# A minibinder interface with the 4-hydroxyphenylacetate 3-monooxygenase reductase component

Target sequence: MSVENEHRLRFRDAMASLSAAVNIITTDGPAGRCGMTATAVCSVTDTPPTLMVCINRNSAMNPVFQENGNLCINILNHEQELMARHFAGMTGVSMEDRFKWNIWNTGVLGQPQLQETLANLEGRIEQVQEVGTHYVYLVEIKQIIVQEKGHGLIYFKRGFHPVMDENMAITA

Starting binder sequence: SSEKENKQLYKDIAEFEYLMKYEKGLYTDDELFDIFMKVYDKAEDFNFLLADEVKEIYEKYKN

This is the structural model for those sequences.
Amino acid sequence: MSVENEHRLRFRDAMASLSAAVNIITTDGPAGRCGMTATAVCSVTDTPPTLMVCINRNSAMNPVFQENGNLCINILNHEQELMARHFAGMTGVSMEDRFKWNIWNTGVLGQPQLQETLANLEGRIEQVQEVGTHYVYLVEIKQIIVQEKGHGLIYFKRGFHPVMDENMAITA
Amino acid sequence: SSEKENKQLYKDIAEFEYLMKYEKGLYTDDELFDIFMKVYDKAEDFNFLLADEVKEIYEKYKN
Repeated sequence: MSVENEHRLRFRDAMASLSAAVNIITTDGPAGRCGMTATAVCSVTDTPPTLMVCINRNSAMNPVFQENGNLCINILNHEQELMARHFAGMTGVSMEDRFKWNIWNTGVLGQPQLQETLANLEGRIEQVQEVGTHYVYLVEIKQIIVQEKGHGLIYFKRGFHPVMDENMAITA
Repeated sequence: SSEKENKQLYKDIAEFEYLMKYEKGLYTDDELFDIFMKVYDKAEDFNFLLADEVKEIYEKYKN
């Protein structure tokens, strides 16, 4: 048993305790259309609006993202766990079929925008940096859609959990 | 974008689960760990959620 691999797995166990919002990252352009479920998304600055996304270097989707040059971050609501499972490759539904459902809008940069999410952040990839096994994408956001209502979807201790907005429980 | 790679990964995960559930006695603990890490790394290349699923299979049956 490798000491290095035990260290890697312990790190992953620790990171599983860091509650994270669930997103689907989508792209469409000259290299094709695809998307993936991700939690490694973080705001960097709002001047200009910029976020980062981390993607495994061995993912076949990297050439698609990088050649297209644009993407959309779709922040999932609590009822969208099945979509998160689809775009993580957990359900066997083909990439093409995922985009054929009547649940997509097209953003100002031509990127797929999932309907009924908490938010959609469409932007241009400005930098790609390599760190170990991953790329860090720095994305300047060009269009922002935020929904007034919705509950969050969290990945925590390797499970999906809703996070309820208590303010919505007041309306009846 | 790579349906062929996705289908092979599903097969690899299913075979790993079968091995852990029914055939683990044919392997040493170190051999099981090495098999697990191979499948785990393949899954992580595709999506970390699949790697987490592989790890849960290993933990469920390793004892």

The site on this bacterial reductase component includes an N-terminal helix bearing Arg8, Leu9, Arg12 and Asp13, a patch formed by Tyr155, Arg158 and Phe160, and loops around Asn58 and Met90. The binder meets it with three helices. All structures and effects on binding are computational predictions rather than measurements. Each trial ranks a variant against the parent, the best design up to that point.

## The Met90 loop and the Arg158 patch

In trial 1, Y10L gives a large predicted gain and is carried forward. Tyr10, in binder helix 1, hydrogen-bonds to the backbone of target Gly89 and Gly92, whereas leucine rests against target Met90. Binder Asn6 now bonds to the Gly89 backbone, so the smaller side chain may supply a nonpolar contact while the loop keeps a polar partner.

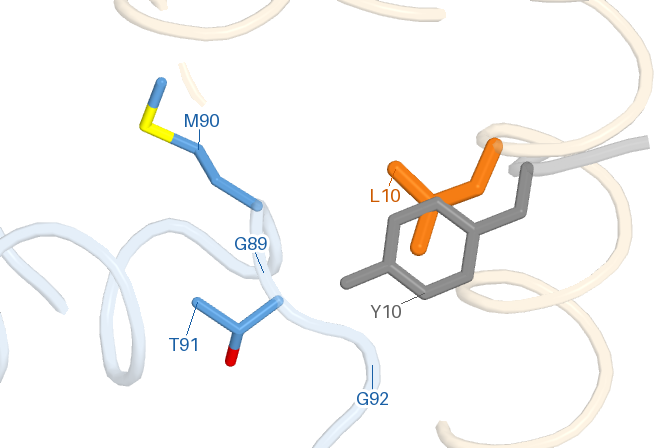
Y10L beside target Gly89 to Gly92, with the old side chain gray, the new one orange and target residues blue. The close-ups each come from a single predicted structure, whose polar contacts are dashed; the text follows the consensus of the predictions, so the two can differ.

Trial 2, D52W in helix 3, is predicted to impair binding. Aspartate forms salt bridges with target Arg12 and Arg158 and a hydrogen bond with Tyr155. Tryptophan lies against target Ala16, Tyr155 and Arg158, but this packing apparently cannot replace the polar bonds.

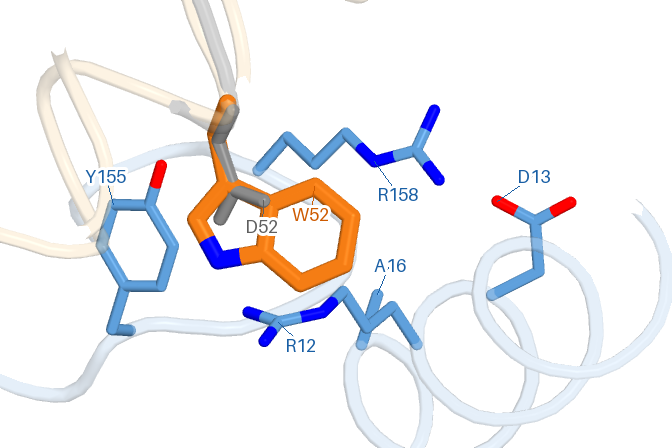
D52W among target Arg12, Ala16, Tyr155 and Arg158.

Predicted binding is unchanged by D29K+K55M in trial 3. Binder position 29 makes no lasting contact as either residue. Met55 keeps lysine's packing against target Leu9 and Arg158, and losing the salt bridge to Asp13 may be offset by less repulsion from Arg158.

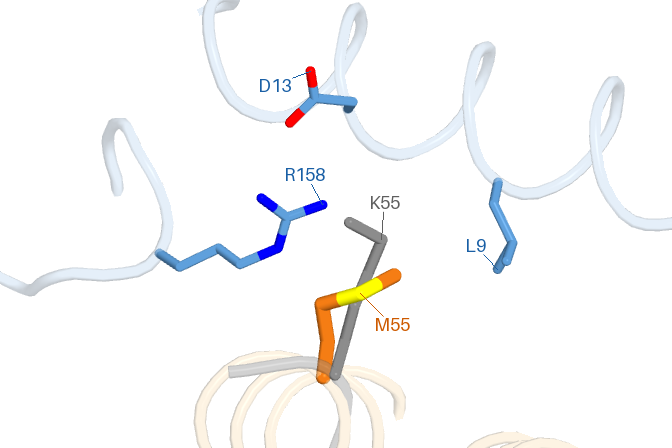
K55M beside target Leu9, Asp13 and Arg158.

## The central face of helices 2 and 3

Trial 4, F36R+Y58R, brings a large predicted loss. In the parent, Phe36 covers target Leu9, while Tyr58 has no stable target partner. The variant cannot be placed reliably, so the cost of putting a charge against that leucine is only a plausible explanation.

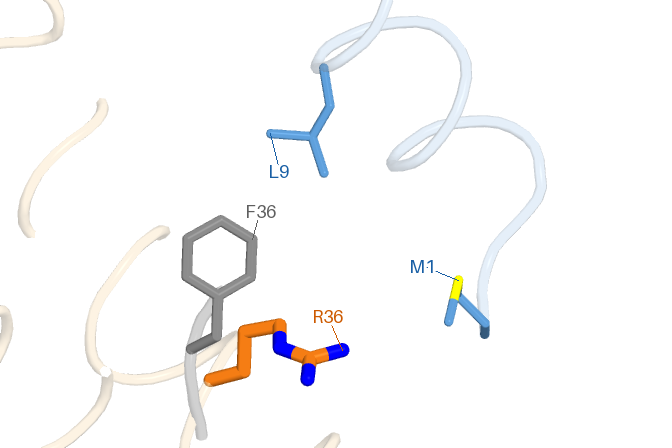
F36R overlaid on the parent's pose, near target Met1 and Leu9.

In trial 5, L50S+D52E is predicted to be very harmful. The binding mode becomes uncertain. Serine may forfeit the packing of Leu50 against target Met90, and the longer glutamate may fit poorly among target Arg12, Tyr155 and Arg158, but the effects cannot be separated.

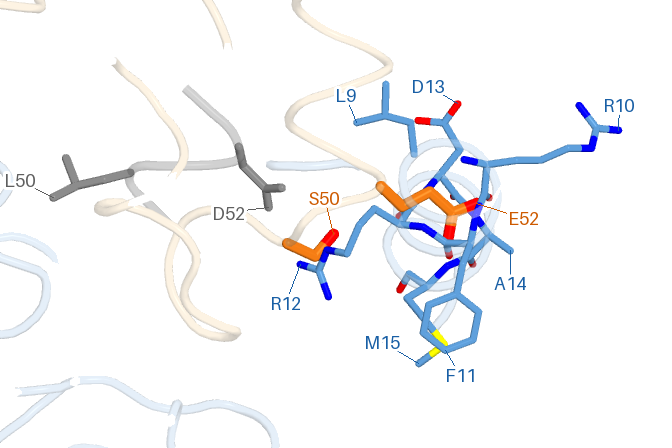
L50S+D52E overlaid on the parent's pose, with target Leu9 to Met15.

E53W, in trial 6, is predicted to be harmless. Both side chains lean on target Met90 from helix 3, and the larger ring finds no additional partner, so the parent stands.

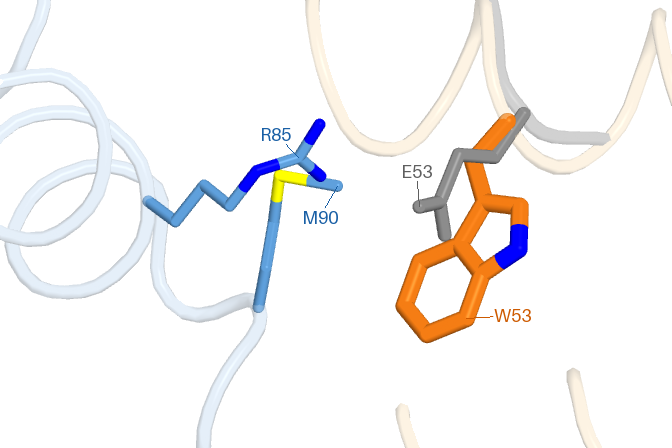
E53W near target Arg85 and Met90.

With E44P+L49M in trial 7, predicted binding is greatly reduced. The backbone hydrogen bond from binder Glu44 to target Asn56 gives way to a glancing contact. Met49 keeps target Thr37, Tyr155 and Phe160 but loses Ala88, and binder Phe48 parts from target Thr39 and Tyr155. Proline may distort the end of helix 2, although methionine could also contribute.

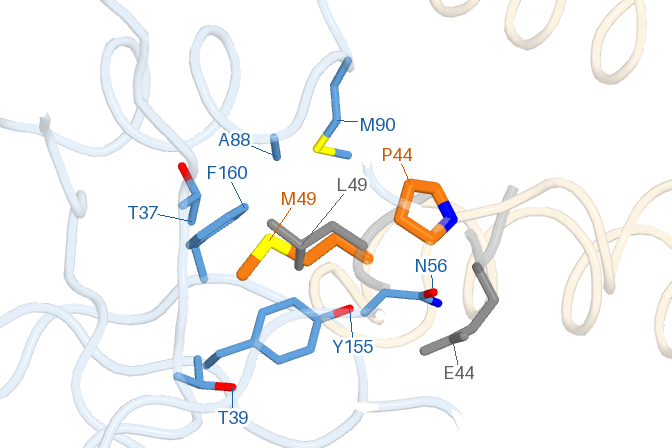
E44P+L49M with target Thr37, Asn56, Ala88, Tyr155 and Phe160.

Trial 8, Y40D+L49Y, is predicted to impair binding severely. No dependable pose emerges. In the parent, Tyr40 contacts target Leu9, and Leu49 sits among target Thr37, Ala88, Tyr155 and Phe160. Aspartate may be too short and polar for the first site, or tyrosine too bulky for the second.

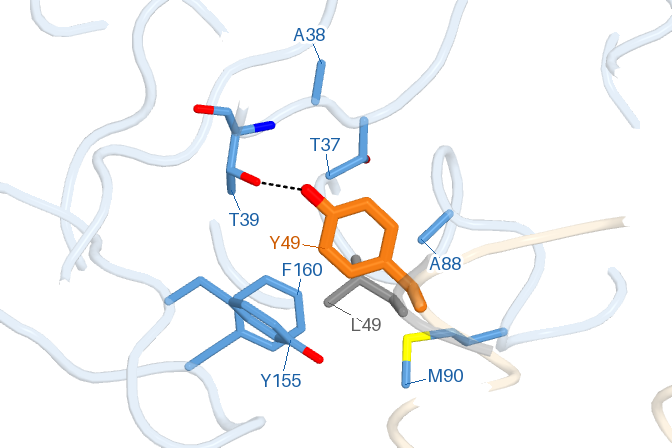
L49Y among target Thr37, Ala88, Tyr155 and Phe160.

## Helix 1 and the contacts along the target's N-terminal helix

A predicted loss follows N6T+F33Y in trial 9. Binder Thr6 only grazes target Gly89, losing asparagine's hydrogen bond to its backbone, while Tyr33 keeps phenylalanine's contacts with target Met1, Asn5 and Leu9. The contacts suggest that position 6 is the likelier cause.

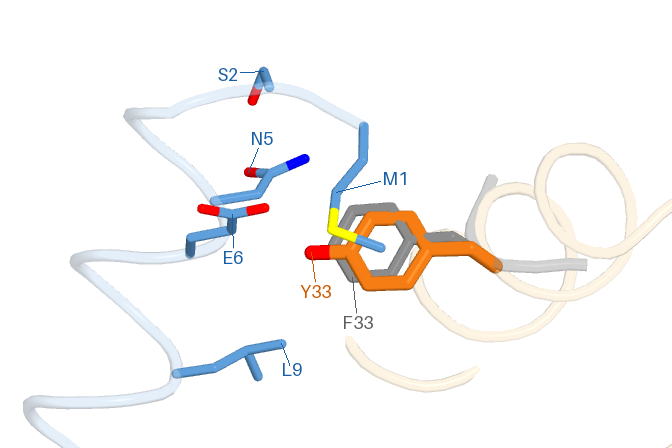
F33Y beside target Met1, Asn5 and Leu9.

In trial 10, E3D+K55R is predicted to improve binding, and the variant becomes the parent. Asp3 preserves glutamate's contacts with target Ser94 and the Met95 backbone. Arg55 keeps the salt bridge to target Asp13 and adds a hydrogen bond to the Leu9 backbone. That bond may help, but neither substitution is tested alone.

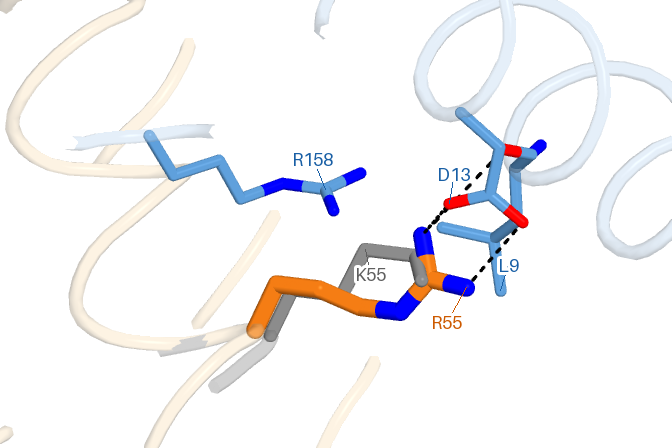
K55R with target Leu9, Asp13 and Arg158.

Trial 11, D30F+R55I, leaves predicted binding unchanged. Binder position 30 hardly engages the target in either form. Ile55 gives up target Leu9 and Asp13 and touches only Arg158. Relief of charge repulsion, or a new hydrogen bond from binder Glu44 to target Asn56, may compensate.

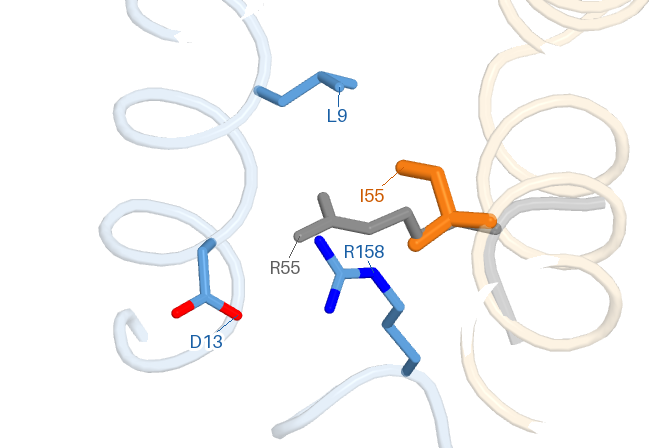
R55I near target Leu9, Asp13 and Arg158.

D3T+F48W is predicted to be harmful in trial 12. Thr3 stays against target Ser94 but loses the bond to the Met95 backbone. At the start of helix 3, Trp48 retains phenylalanine's contact with target Arg12 and adds packing and a hydrogen bond with His134. The lost bond or the added bulk may outweigh these new contacts.

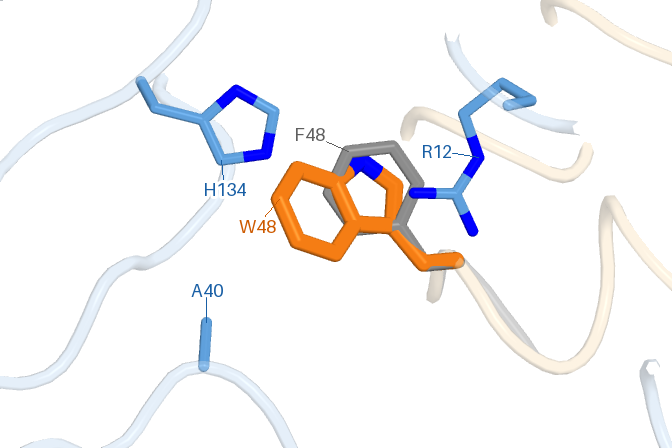
F48W with target Arg12, Ala40 and His134.

Trial 13, S2I+F48D, yields a predicted gain, and both substitutions are kept. Ile2 reaches target Met61, where serine had no regular partner. Asp48 trades ring packing for a hydrogen bond from its backbone to target Arg12, which also bonds to binder Tyr40. The benefit could come from the nonpolar contact, the more polar setting for the arginine, or both.

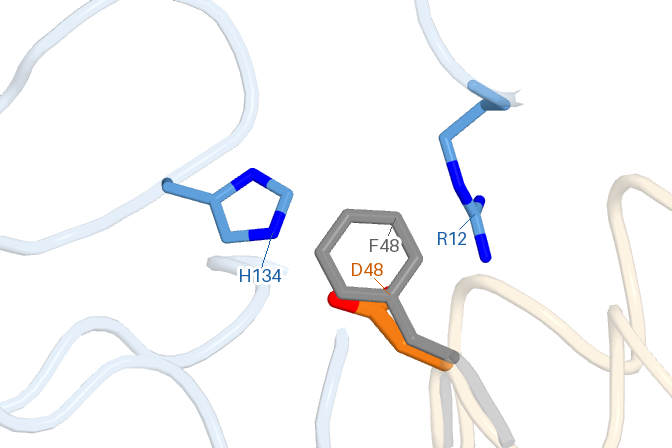
F48D beside target Arg12 and His134.

## The polar rim and its neighbors

In trial 14, D45E+Y58I is predicted to be harmless. At the end of helix 2, Glu45 keeps aspartate's hydrogen bond to target Asn58 and also reaches Asn56, without evident benefit. Binder position 58 still makes no persistent contact.

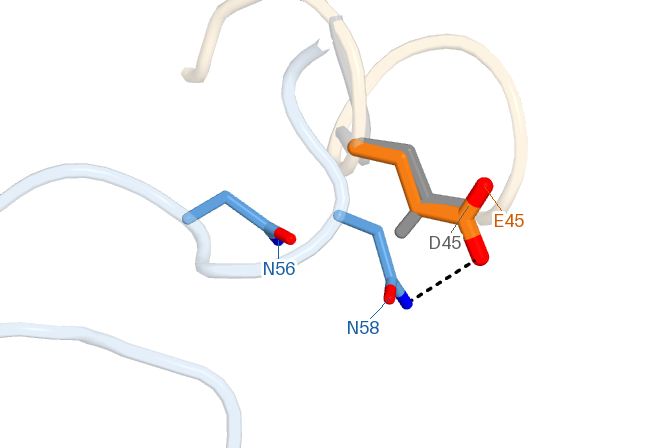
D45E beside target Asn56 and Asn58.

Predicted binding is unchanged in trial 15, with E56I. Isoleucine in helix 3 still lies against target Arg158 but cannot form glutamate's salt bridge. That bridge may be dispensable because binder Asp52 pairs with the same arginine.

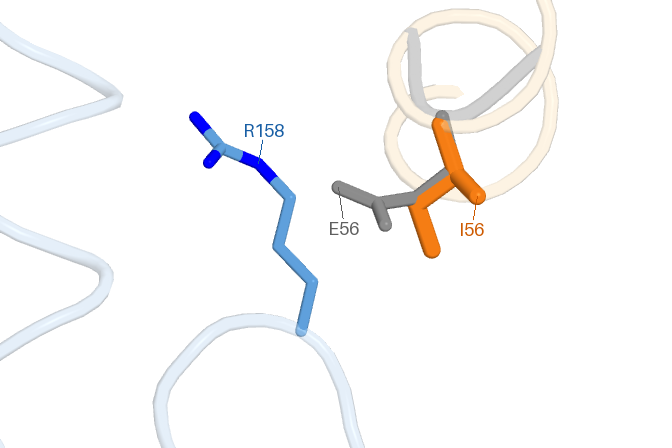
E56I next to target Arg158.

Trial 16, D45E+R55Y, produces neither a predicted gain nor a loss. Glu45 again spans target Asn56 and Asn58, while Tyr55 leaves target Leu9 and Asp13 and keeps only Arg158. A new salt bridge between binder Asp48 and target Arg12 may help balance the exchange.

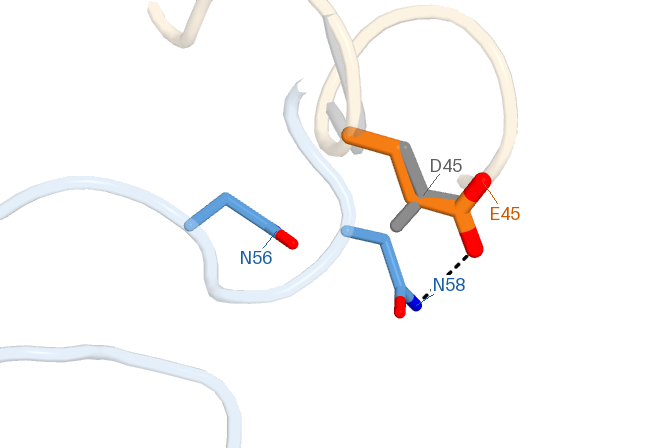
D45E with target Asn56 and Asn58.

D48Q, in trial 17, is predicted to be harmless. Glutamine rests against target Arg12 in place of the backbone hydrogen bond, and binder Asp52 loses both salt bridges. A negative charge at position 48 thus seems unnecessary, though the contacts do not explain why the lost bridges cost so little.

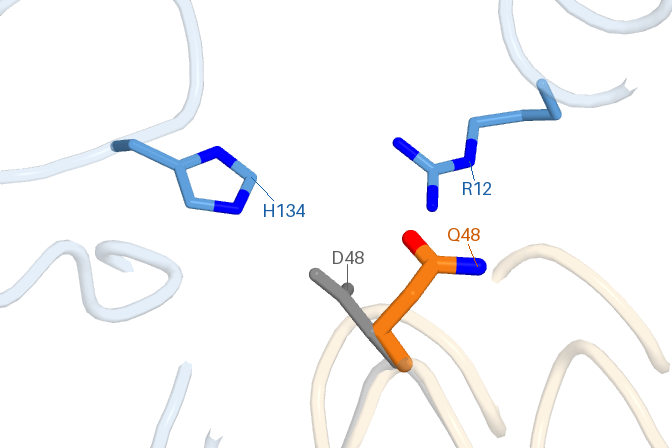
D48Q near target Arg12 and His134.

In trial 18, I2S+R55K restores two starting residues, and predicted binding is reduced. Ser2 loses target Met61, whereas Lys55 makes the same contacts as arginine. Binder Tyr40, Glu44 and Asp48 also lose bonds to target Arg12. The tolerance of position 55 elsewhere suggests that Ile2 matters more, although this pair does not isolate it.

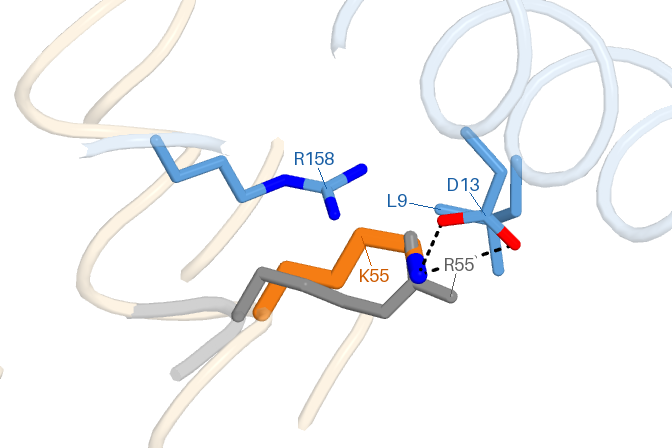
R55K beside target Leu9, Asp13 and Arg158.

Trial 19, F33Y+D41Q, leaves predicted binding unchanged. In helix 2, Tyr33 keeps target Leu9 but loses Met1 and Asn5, and Gln41 replaces a salt bridge to target Arg8 with a hydrogen bond. Binder Asp48 gains a bridge to target Arg12. Tolerance of Tyr33 here supports the inference that N6T causes the loss in trial 9.

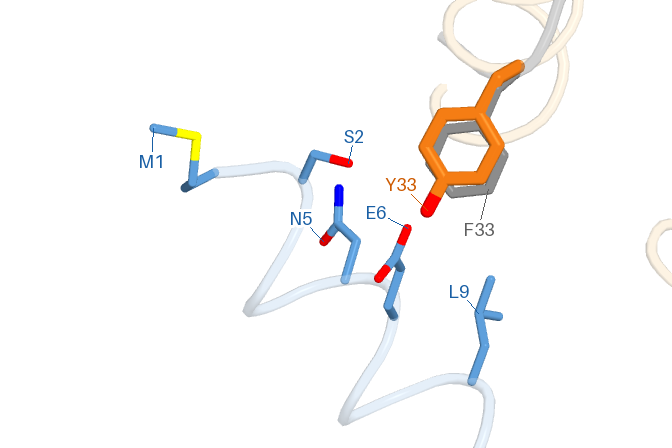
F33Y near target Met1, Asn5 and Leu9.

## The interface as a whole

The best design is the variant from trial 13. It carries S2I+E3D+Y10L+F48D+K55R and shows a large predicted gain over the start, with a confidently modelled interface.

Final binder sequence: SIDKENKQLLKDIAEFEYLMKYEKGLYTDDELFDIFMKVYDKAEDFNDLLADEVREIYEKYKN

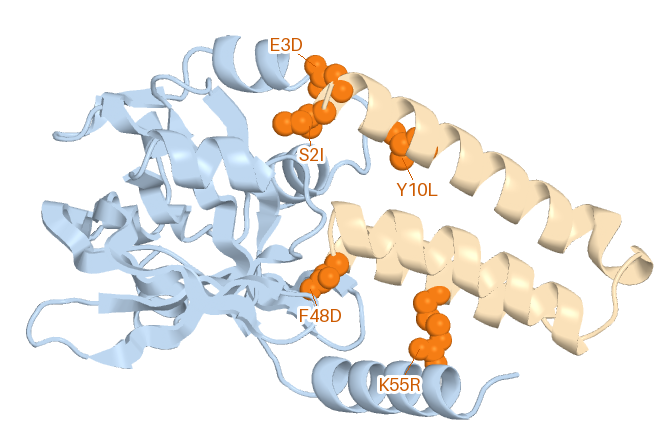
The final complex, with the target pale blue, the binder pale orange and side chains that differ from the start as orange spheres.

On binder helix 1, the predictions favor aliphatic side chains against the target's methionines: most clearly Leu10 on Met90, and probably Ile2 on Met61. Between them, Asn6 and an acidic residue at position 3 provide hydrogen bonds to the target backbone.

On helices 2 and 3, the favored designs cover target Leu9 with Phe33, Phe36, Met37 and Tyr40, set Leu49 against target Tyr155 and Phe160, and place Leu50 on target Met90. They keep the short, acidic Asp52 between target Arg12 and Arg158, and Glu44 near target Arg12 and Asn56. Aspartate and glutamine serve about equally at binder position 48, and positions 41, 45, 53, 55 and 56 tolerate the alternatives tried.

The predictions argue against tyrosine at binder position 10 and tryptophan at 52. Less certainly, because the evidence comes from paired substitutions, they also disfavor charge at 36 or 40, proline at 44, tryptophan at 48, threonine at 3 or 6, glutamate at 52, and replacement of the leucines at 49 and 50.